Fitting a nanobody to a Prevotellaceae AraC family regulator

A surface that mixes greasy side chains with charged ones poses a chemical problem: a binder has to cover the former without cutting the latter off from water or a polar partner. The largely helical site considered here, on an AraC family transcriptional regulator from Prevotellaceae, presented such a mixture of leucines, tyrosines, arginines and other charged residues. All structures and outcomes below came from computational prediction, and real binding may differ.

The target: MEKDSNEKKAPAYLTKISSETFDKLKEQLLQLMVVEKKYRDRHFTAKKLAEALHTNTRYVSIVLNVRYHLNYSQFVNRLRIEEAMALLADKRYAGLRMDEISDMVGFANRQSFYRAFQLYTGVTPRQYQANYIQP

The starting nanobody: QVQLVESGGGLVQPGGSLRLSCAASGFTFRLSIMSWVRQAPGEGFEWVSSIGVGGNTYDGDSAKGRFTTSRDDAKNTLYLQMSNLQPEDTGVYYCATGGTFGIPELFKSWGQGTQVTVSS

Modelled complex:
């Protein structure tokens, strides 16, 4: 009987690392990016992530592409937009300008923030916020 | 609090179709990114698809060309129309929200799942 349920996490034709190493890097990557919120630092590059994980950018790219089918920028921006949605829905932050929210979640500029937000959610940040700030 | 209840799973022959539903409550459904995730026996979670607030959809590799994700904001219901099902599509299908599409580790709320079995 085929006992290959774990191979689905890291298809052999796309991976250049062992399944154990892959899972370890993935867990460490998620700790830094999701729990410690390193995506908020717009200067936290794929190279810095690789250094923090004691690996190289090729391995970081493999983890993101094999597990999520994303490059680093796409992965980071999705985390930023998830937090931006939460901030836009929170009346305590209603007084912030869009460039301030963009900066808080780690975008280099407002244009990149608007583009990613709209791509990701299907609406603009202002349209999204209006559902929570206006009755 | 947040409740997600999947339905519509079952046994189907290869090549068949199923329509899954997810009834949602306890949060503002129309303002949430909604996702389908599946788990084959003994495997990790695989992202299937997501649908954004504006109705745009994002498909994982397994869904492209075969599955269509939709939402009915008036009914707080997420749908997955699956066609041309194959044995490798067998698994438990979950509705999820509270994160960003394509990264199941971020999803904060999950349903209990509905079983899809594709077998002759």
């Amino acid at each position: 009987m085929e006992k290959d349920s774990n191979e689905k996490k890291a298809p052999a034709y796309l991976t250049k690392i062992s399944s154990e190493t892959f899972d370890k890097l993935k867990e460490q990557l998620l700790q830094l990016m999701v729990v410690e919120k390193k995506y908020r630092d717009r200067h936290f590059t794929a190279k810095k992530l690789a250094e923090a994980l004691h690996t190289n950018t090729r391995y970081v790219s493999i983890v993101l592409n094999v597990r999520y089918h994303l490059n680093y920028s796409q992965f980071v921006n999705r985390l930023r937009i998830e937090e931006a949605m939460a901030l836009l829905a929170d009346k305590r932050y209603a007084g912030l300008r869009m460039d301030e929210i963009s900066d808080m979640v780690g975008f280099a500029n407002r244009q990149s923030f608007y583009r990613a937000f709209q791509l990701y959610t299907g609406v603009t940040p202002r349209q999204y916020q209006a559902n929570y700030i206006q009755p | 609090q947040v409740q997600l209840v999947e339905s519509g799973g079952g046994l189907v022959q290869p090549g068949g179709s199923l329509r899954l539903s997810c009834a949602a409550s306890g949060f503002t459904f129309r303002l949430s990114i909604m996702s389908w995730v599946r788990q084959a026996p003994g495997e990790g979670f695989e992202w299937v698809s997501s649908i954004g607030v504006g109705g745009n959809t994002y498909d994982g590799d397994s869904a492209k060309g075969r599955f269509t994700t939709s939402r009915d904001d008036a009914k707080n219901t997420l749908y997955l129309q699956m066609s041309n099902l194959q044995p490798e599509d067998t698994g438990v299908y979950y509705c999820a929200t509270g994160g960003t599409f394509g990264i199941p580790e971020l999803f904060k709320s999950w349903g209990q799942g509905t079983q899809v079995t594709v077998s002759s």

Residues are numbered sequentially along each chain, without an antibody numbering scheme. Every mutation was made in the nanobody, and each variant was compared with the incumbent, the best design up to that point.

1. Gly102→Asn, in CDR3, was predicted to leave binding about the same. The glycine had only grazed target Tyr68 and Arg78, whereas asparagine hydrogen-bonded to the Tyr68 backbone. Elsewhere, binder Tyr58 lost its packing against target Tyr120, perhaps offsetting the gain. The starting design remained the incumbent.

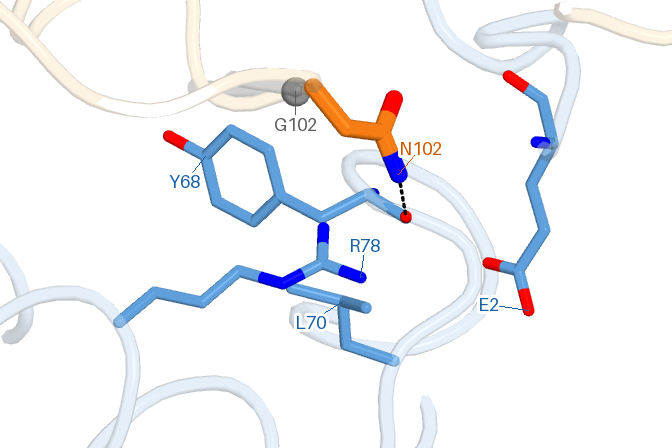
Gly102→Asn near target Tyr68, Leu70 and Arg78, with the old side chain in gray, the new one in orange and target residues in blue. In every panel, a dashed line is a polar contact in that particular model; the text follows the consensus of the predictions, so the two can differ.

2. Asn56→Asp + Tyr58→Phe, both in CDR2, was predicted to impair binding and was dropped. Asn56 had brushed target Gly122, but aspartate found no stable partner. Tyr58 had rested against target Leu119 and Tyr120 and hydrogen-bonded to the Leu119 backbone, while phenylalanine only skimmed Leu119. This variant alone could not show which mutation was responsible.

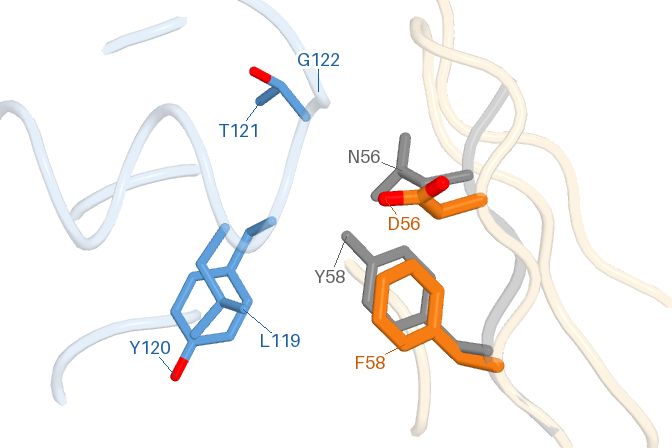
Asn56→Asp + Tyr58→Phe beside target Leu119, Tyr120, Thr121 and Gly122.

3. Leu31→Phe + Thr100→Tyr, in CDR1 and CDR3 respectively, was also predicted to impair binding. Phe31 still lay against target Asn131 and Tyr132 but lacked the leucine's backbone hydrogen bond to Tyr128. Position 100 traded target Arg78 for Val34, Leu79 and Glu82, and binder Arg30, Ile103 and Pro104 lost contacts too. The added bulk may have unsettled the loops, and neither mutation was kept.

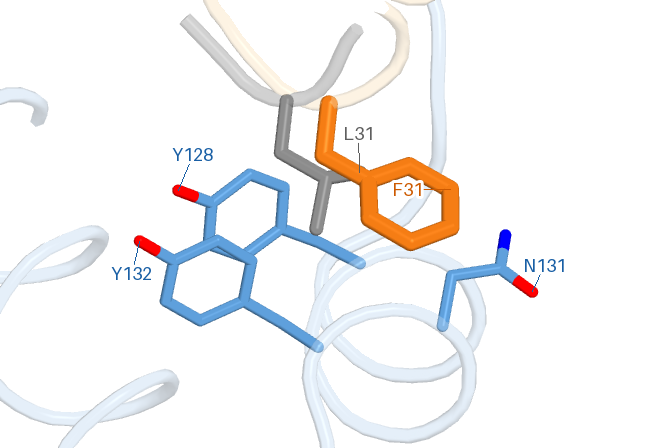
Leu31→Phe, one mutation of the pair, beside target Tyr128, Asn131 and Tyr132.

4. Pro104→Gly, in CDR3, was predicted to impair binding severely and was discarded. The proline ring had nestled against target Arg67 and Tyr68, and glycine made no lasting contact. Proline also restricts the backbone while glycine frees it, so the loop probably lost both a packing surface and some of its shape.

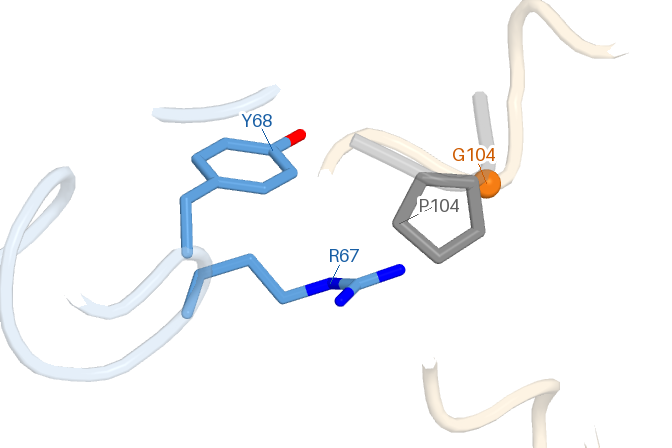
Pro104→Gly next to target Arg67 and Tyr68.

5. Tyr58→Phe on its own was predicted to improve binding and became the incumbent. The CDR2 ring gave up its packing and hydrogen bond with target Leu119 but stayed against Tyr120, suggesting that the aromatic contact was the useful part. The result also pointed to Asn56→Asp as the liability in variant 2, at least in that pairing. A carboxylate is a poor neighbor for the backbone carbonyls at the end of a helix.

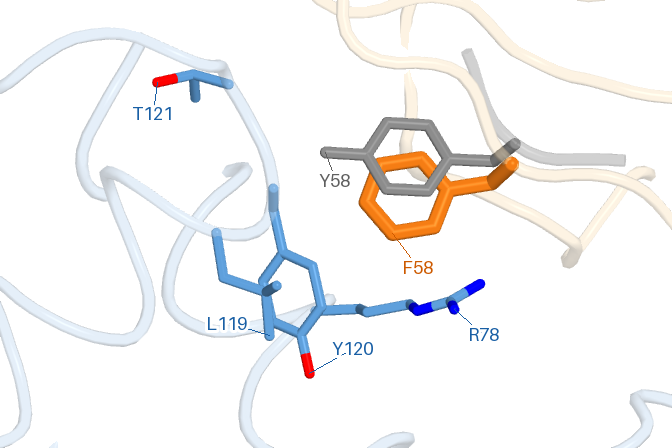
Tyr58→Phe among target Arg78, Leu119, Tyr120 and Thr121.

6. Glu105→Leu, in CDR3, was predicted to impair binding, so the glutamate stayed. It had formed salt bridges with target Lys26 and Arg67, hydrogen-bonded to Tyr68 and leaned against Leu30 and Tyr68. Leucine, which cannot pair with a charge, instead met Asp4 and Glu7 near the target's N terminus. The nanobody settled differently, and its Lys108 lost a salt bridge to target Glu82. New contacts from CDR1 apparently did not compensate.

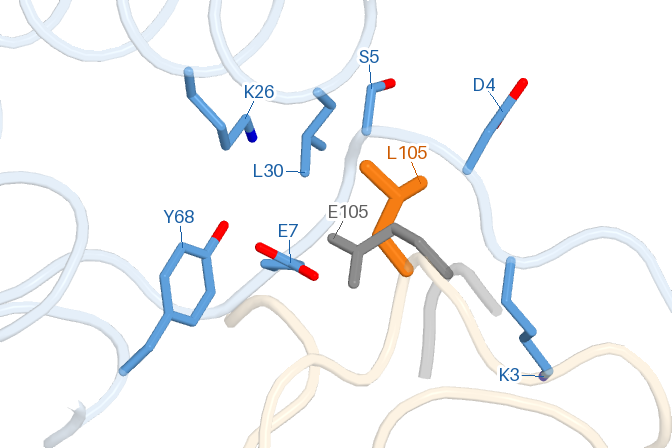
Glu105→Leu with target Asp4, Glu7, Lys26, Leu30 and Tyr68.

7. For Ile103→Met + Glu105→Leu, both in CDR3, the prediction was a large impairment of binding. Ile103 had touched target Tyr68, Leu70 and Phe75, and methionine let go of Leu70. Leu105 again left the glutamate's partners for Glu7, and the repositioned nanobody made framework hydrogen bonds to target Asn6 and Lys8. The drop exceeded that of Glu105→Leu alone, hinting that flexible methionine added a cost. The pair was rejected.

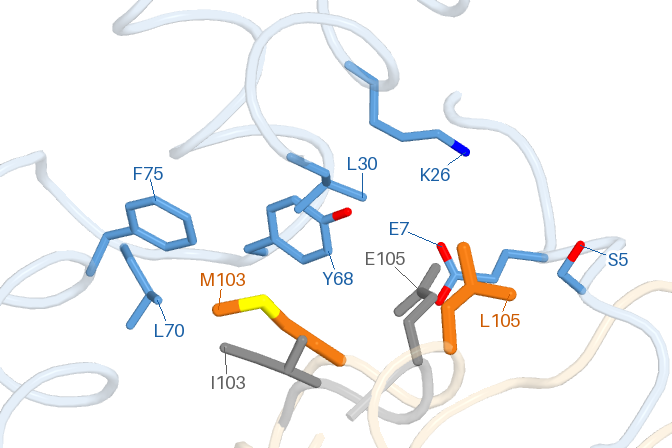
Ile103→Met + Glu105→Leu with target Glu7, Lys26, Leu30, Tyr68, Leu70 and Phe75.

8. Gly52→Asn + Gly54→Phe, in CDR2, was predicted to impair binding sharply and was not kept. Gly52 had sat lightly against target Tyr120 and Thr121, and Gly54 had shared a backbone-to-backbone hydrogen bond with Thr121. The variant could not be placed reliably on the target, so its contacts were unknown. Crowding was plausible where the backbones had run so close, though neither mutation could be singled out.

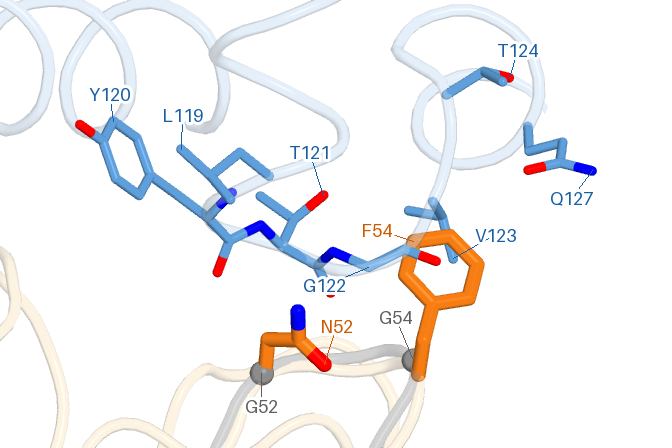
Gly52→Asn + Gly54→Phe laid onto the earlier design's pose, near target Tyr120, Thr121, Gly122 and Val123.

9. Phe101→Glu, in CDR3, was predicted to improve binding, and it joined Phe58 in a new incumbent. Glutamate preserved the backbone hydrogen bond to target Arg78 and the contact with Tyr120, but lost the ring's packing against Arg78. Neighboring binder Thr100 picked up a contact with target Glu82. No salt bridge to Arg78 appeared, and the contacts did not clearly explain the gain.

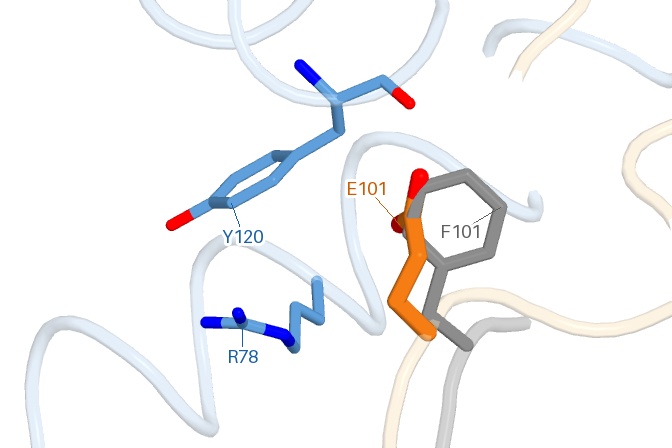
Phe101→Glu beside target Arg78 and Tyr120.

10. With Gly54→Ser, in CDR2, binding was predicted to be impaired. Serine retained the backbone hydrogen bond to target Thr121 and added a contact with Gly122, so the contacts offered no obvious reason. Glycine can adopt backbone angles that strain other residues, which may have mattered here. The incumbent stood.

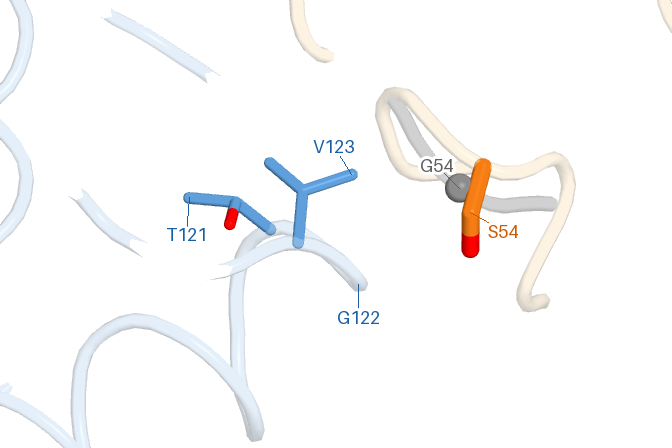
Gly54→Ser against target Thr121, Gly122 and Val123.

11. Glu101→Val + Ile103→Phe, both in CDR3, was predicted to improve binding, and both mutations were carried forward. Val101 kept the glutamate's contacts and added a backbone hydrogen bond to target Tyr120. Phe103 held on to Tyr68, Leu70 and Phe75 and exchanged Arg78 for Leu30, as might suit a broad ring in a hydrophobic patch. Binder Ile33 and Asn56 also gained contacts with Tyr120, while Leu106 lost target Leu79. Neither mutation was tested alone, so the credit belonged to the pair.

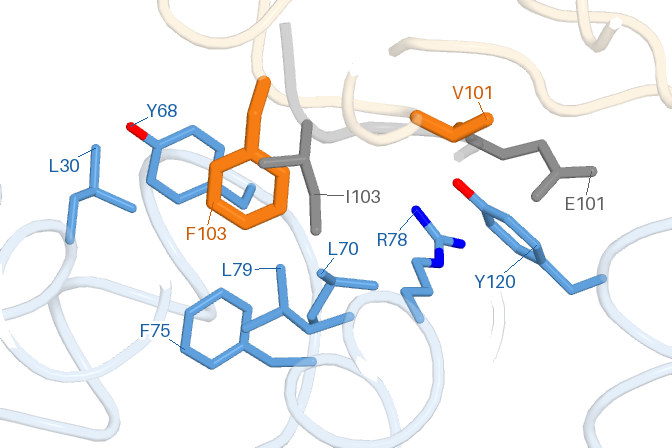
Glu101→Val + Ile103→Phe among target Leu30, Tyr68, Leu70, Phe75, Arg78 and Tyr120.

12. Arg30→Tyr + Gly54→His, in CDR1 and CDR2 respectively, was predicted to impair binding greatly and was abandoned. Arg30 had hydrogen-bonded to the backbone of target Asn131, and Gly54 to that of Thr121. No trustworthy arrangement of the complex emerged. A ring at position 54 echoed variant 8, but losing the arginine could also have contributed.

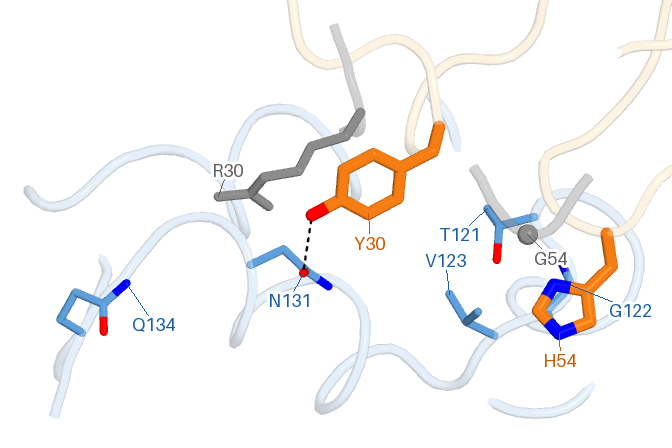
Arg30→Tyr + Gly54→His with target Thr121, Gly122, Val123, Asn131 and Gln134.

13. A large impairment of binding was likewise predicted for Val53→Ile + Gly54→Met, in CDR2. Ile53 kept the valine's backbone bond to target Thr121 and its contacts with Val123 and Tyr128, and also pressed against Thr121. Met54 lay across Gly122 and Val123 without the glycine's bond to Thr121, and binder Leu31 lost its hold on Tyr128. The incumbent was unchanged.

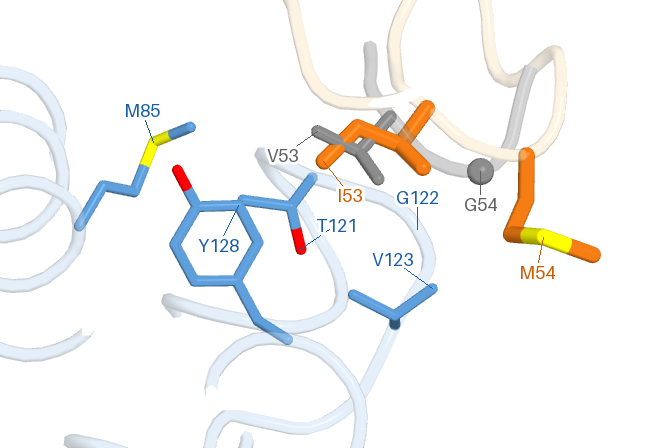
Val53→Ile + Gly54→Met near target Thr121, Gly122, Val123 and Tyr128.

14. Gly54→Met by itself was predicted to impair binding severely and was dropped. Methionine again replaced the backbone bond to target Thr121 with packing against Gly122 and Val123, and binder Val53 lost contact with Val123. This mutation was therefore enough to account for variant 13, probably by holding CDR2 away from the target backbone.

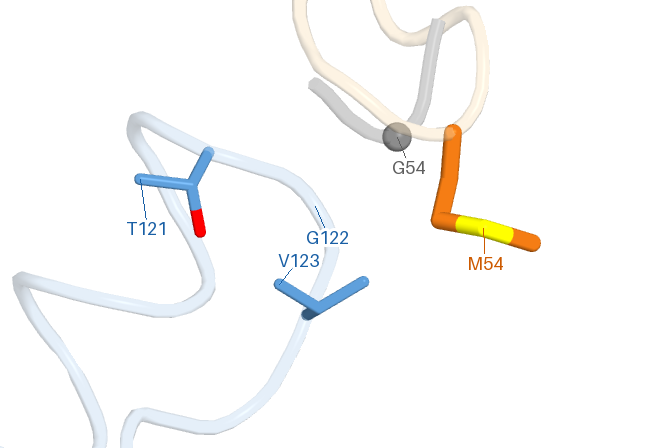
Gly54→Met beside target Thr121, Gly122 and Val123.

15. Phe58→Tyr, restoring the original CDR2 residue, was predicted to make little difference to binding, so phenylalanine stayed. Both rings lay against target Arg78 and Tyr120, and tyrosine added hydrogen bonds to the backbone of Leu119 and Tyr120. Such bonds may only repay the cost of taking a hydroxyl out of water. The advantage of phenylalanine in variant 5 seemed to depend on the surrounding sequence.

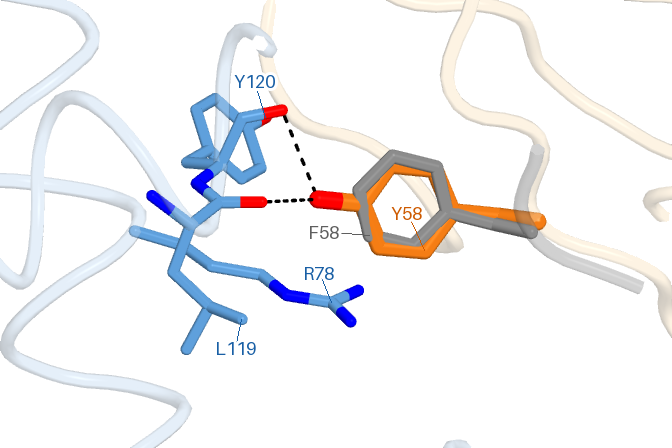
Phe58→Tyr with target Arg78, Leu119 and Tyr120.

16. Gly54→Thr, in CDR2, was predicted to impair binding heavily and was rejected. Threonine touched target Gly122 but lost the backbone bond to Thr121, and binder Val53, Asn56 and Phe58 each gave up a contact. Its branched side chain likely disturbed the loop more than serine had.

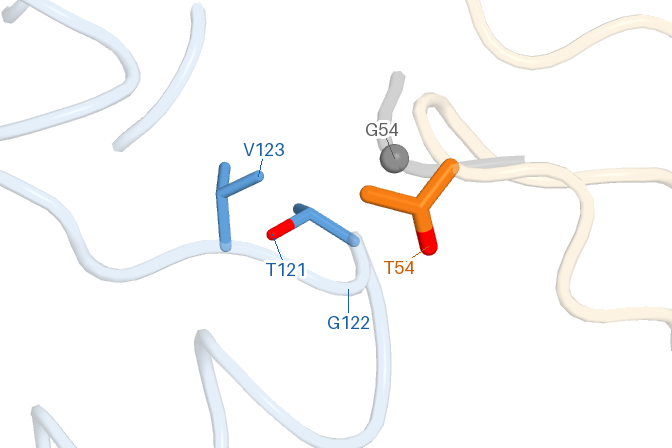
Gly54→Thr next to target Thr121, Gly122 and Val123.

The best design overall was variant 11, which differed from the start by Tyr58→Phe + Phe101→Val + Ile103→Phe. It was predicted to bind far better than the starting nanobody, with a confidently modelled interface.

The final nanobody: QVQLVESGGGLVQPGGSLRLSCAASGFTFRLSIMSWVRQAPGEGFEWVSSIGVGGNTFDGDSAKGRFTTSRDDAKNTLYLQMSNLQPEDTGVYYCATGGTVGFPELFKSWGQGTQVTVSS

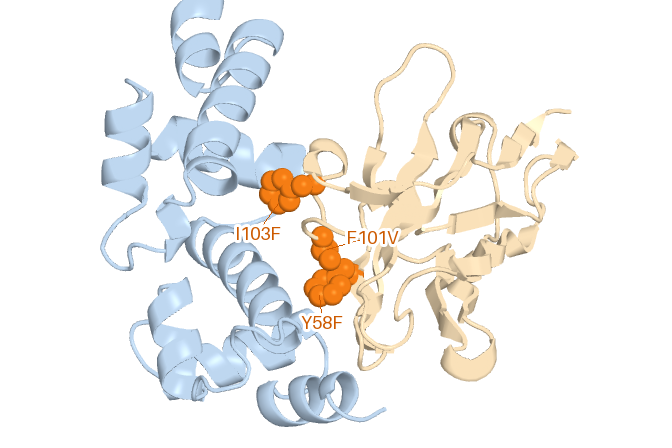
The whole final complex, with the target in pale blue, the nanobody in pale orange and side chains that differ from the start as orange spheres.

Against this target, the predictions favored a close backbone fit in CDR2, where binder Val53 and Gly54 hydrogen-bonded to target Thr121. Every variant that replaced Gly54 fared worse, even with serine. Position 56 appeared to prefer neutral asparagine to aspartate, and position 58 was well served by either phenylalanine or tyrosine against target Tyr120. In CDR1, binder Arg30 and Leu31 held the helix carrying target Tyr128, Asn131 and Tyr132.

In CDR3, the predictions favored Phe103, together with Val101, for covering target Leu30, Tyr68, Leu70 and Phe75. Position 101 accepted varied side chains while its backbone stayed bonded to target Arg78. Proline was preferred to glycine at 104, and 105 called for a carboxylate facing target Lys26 and Tyr68. The changes to avoid were any side chain at 54, a loosened backbone at 104, a hydrophobic replacement for Glu105, and aromatic rings added at 31 and 100 together.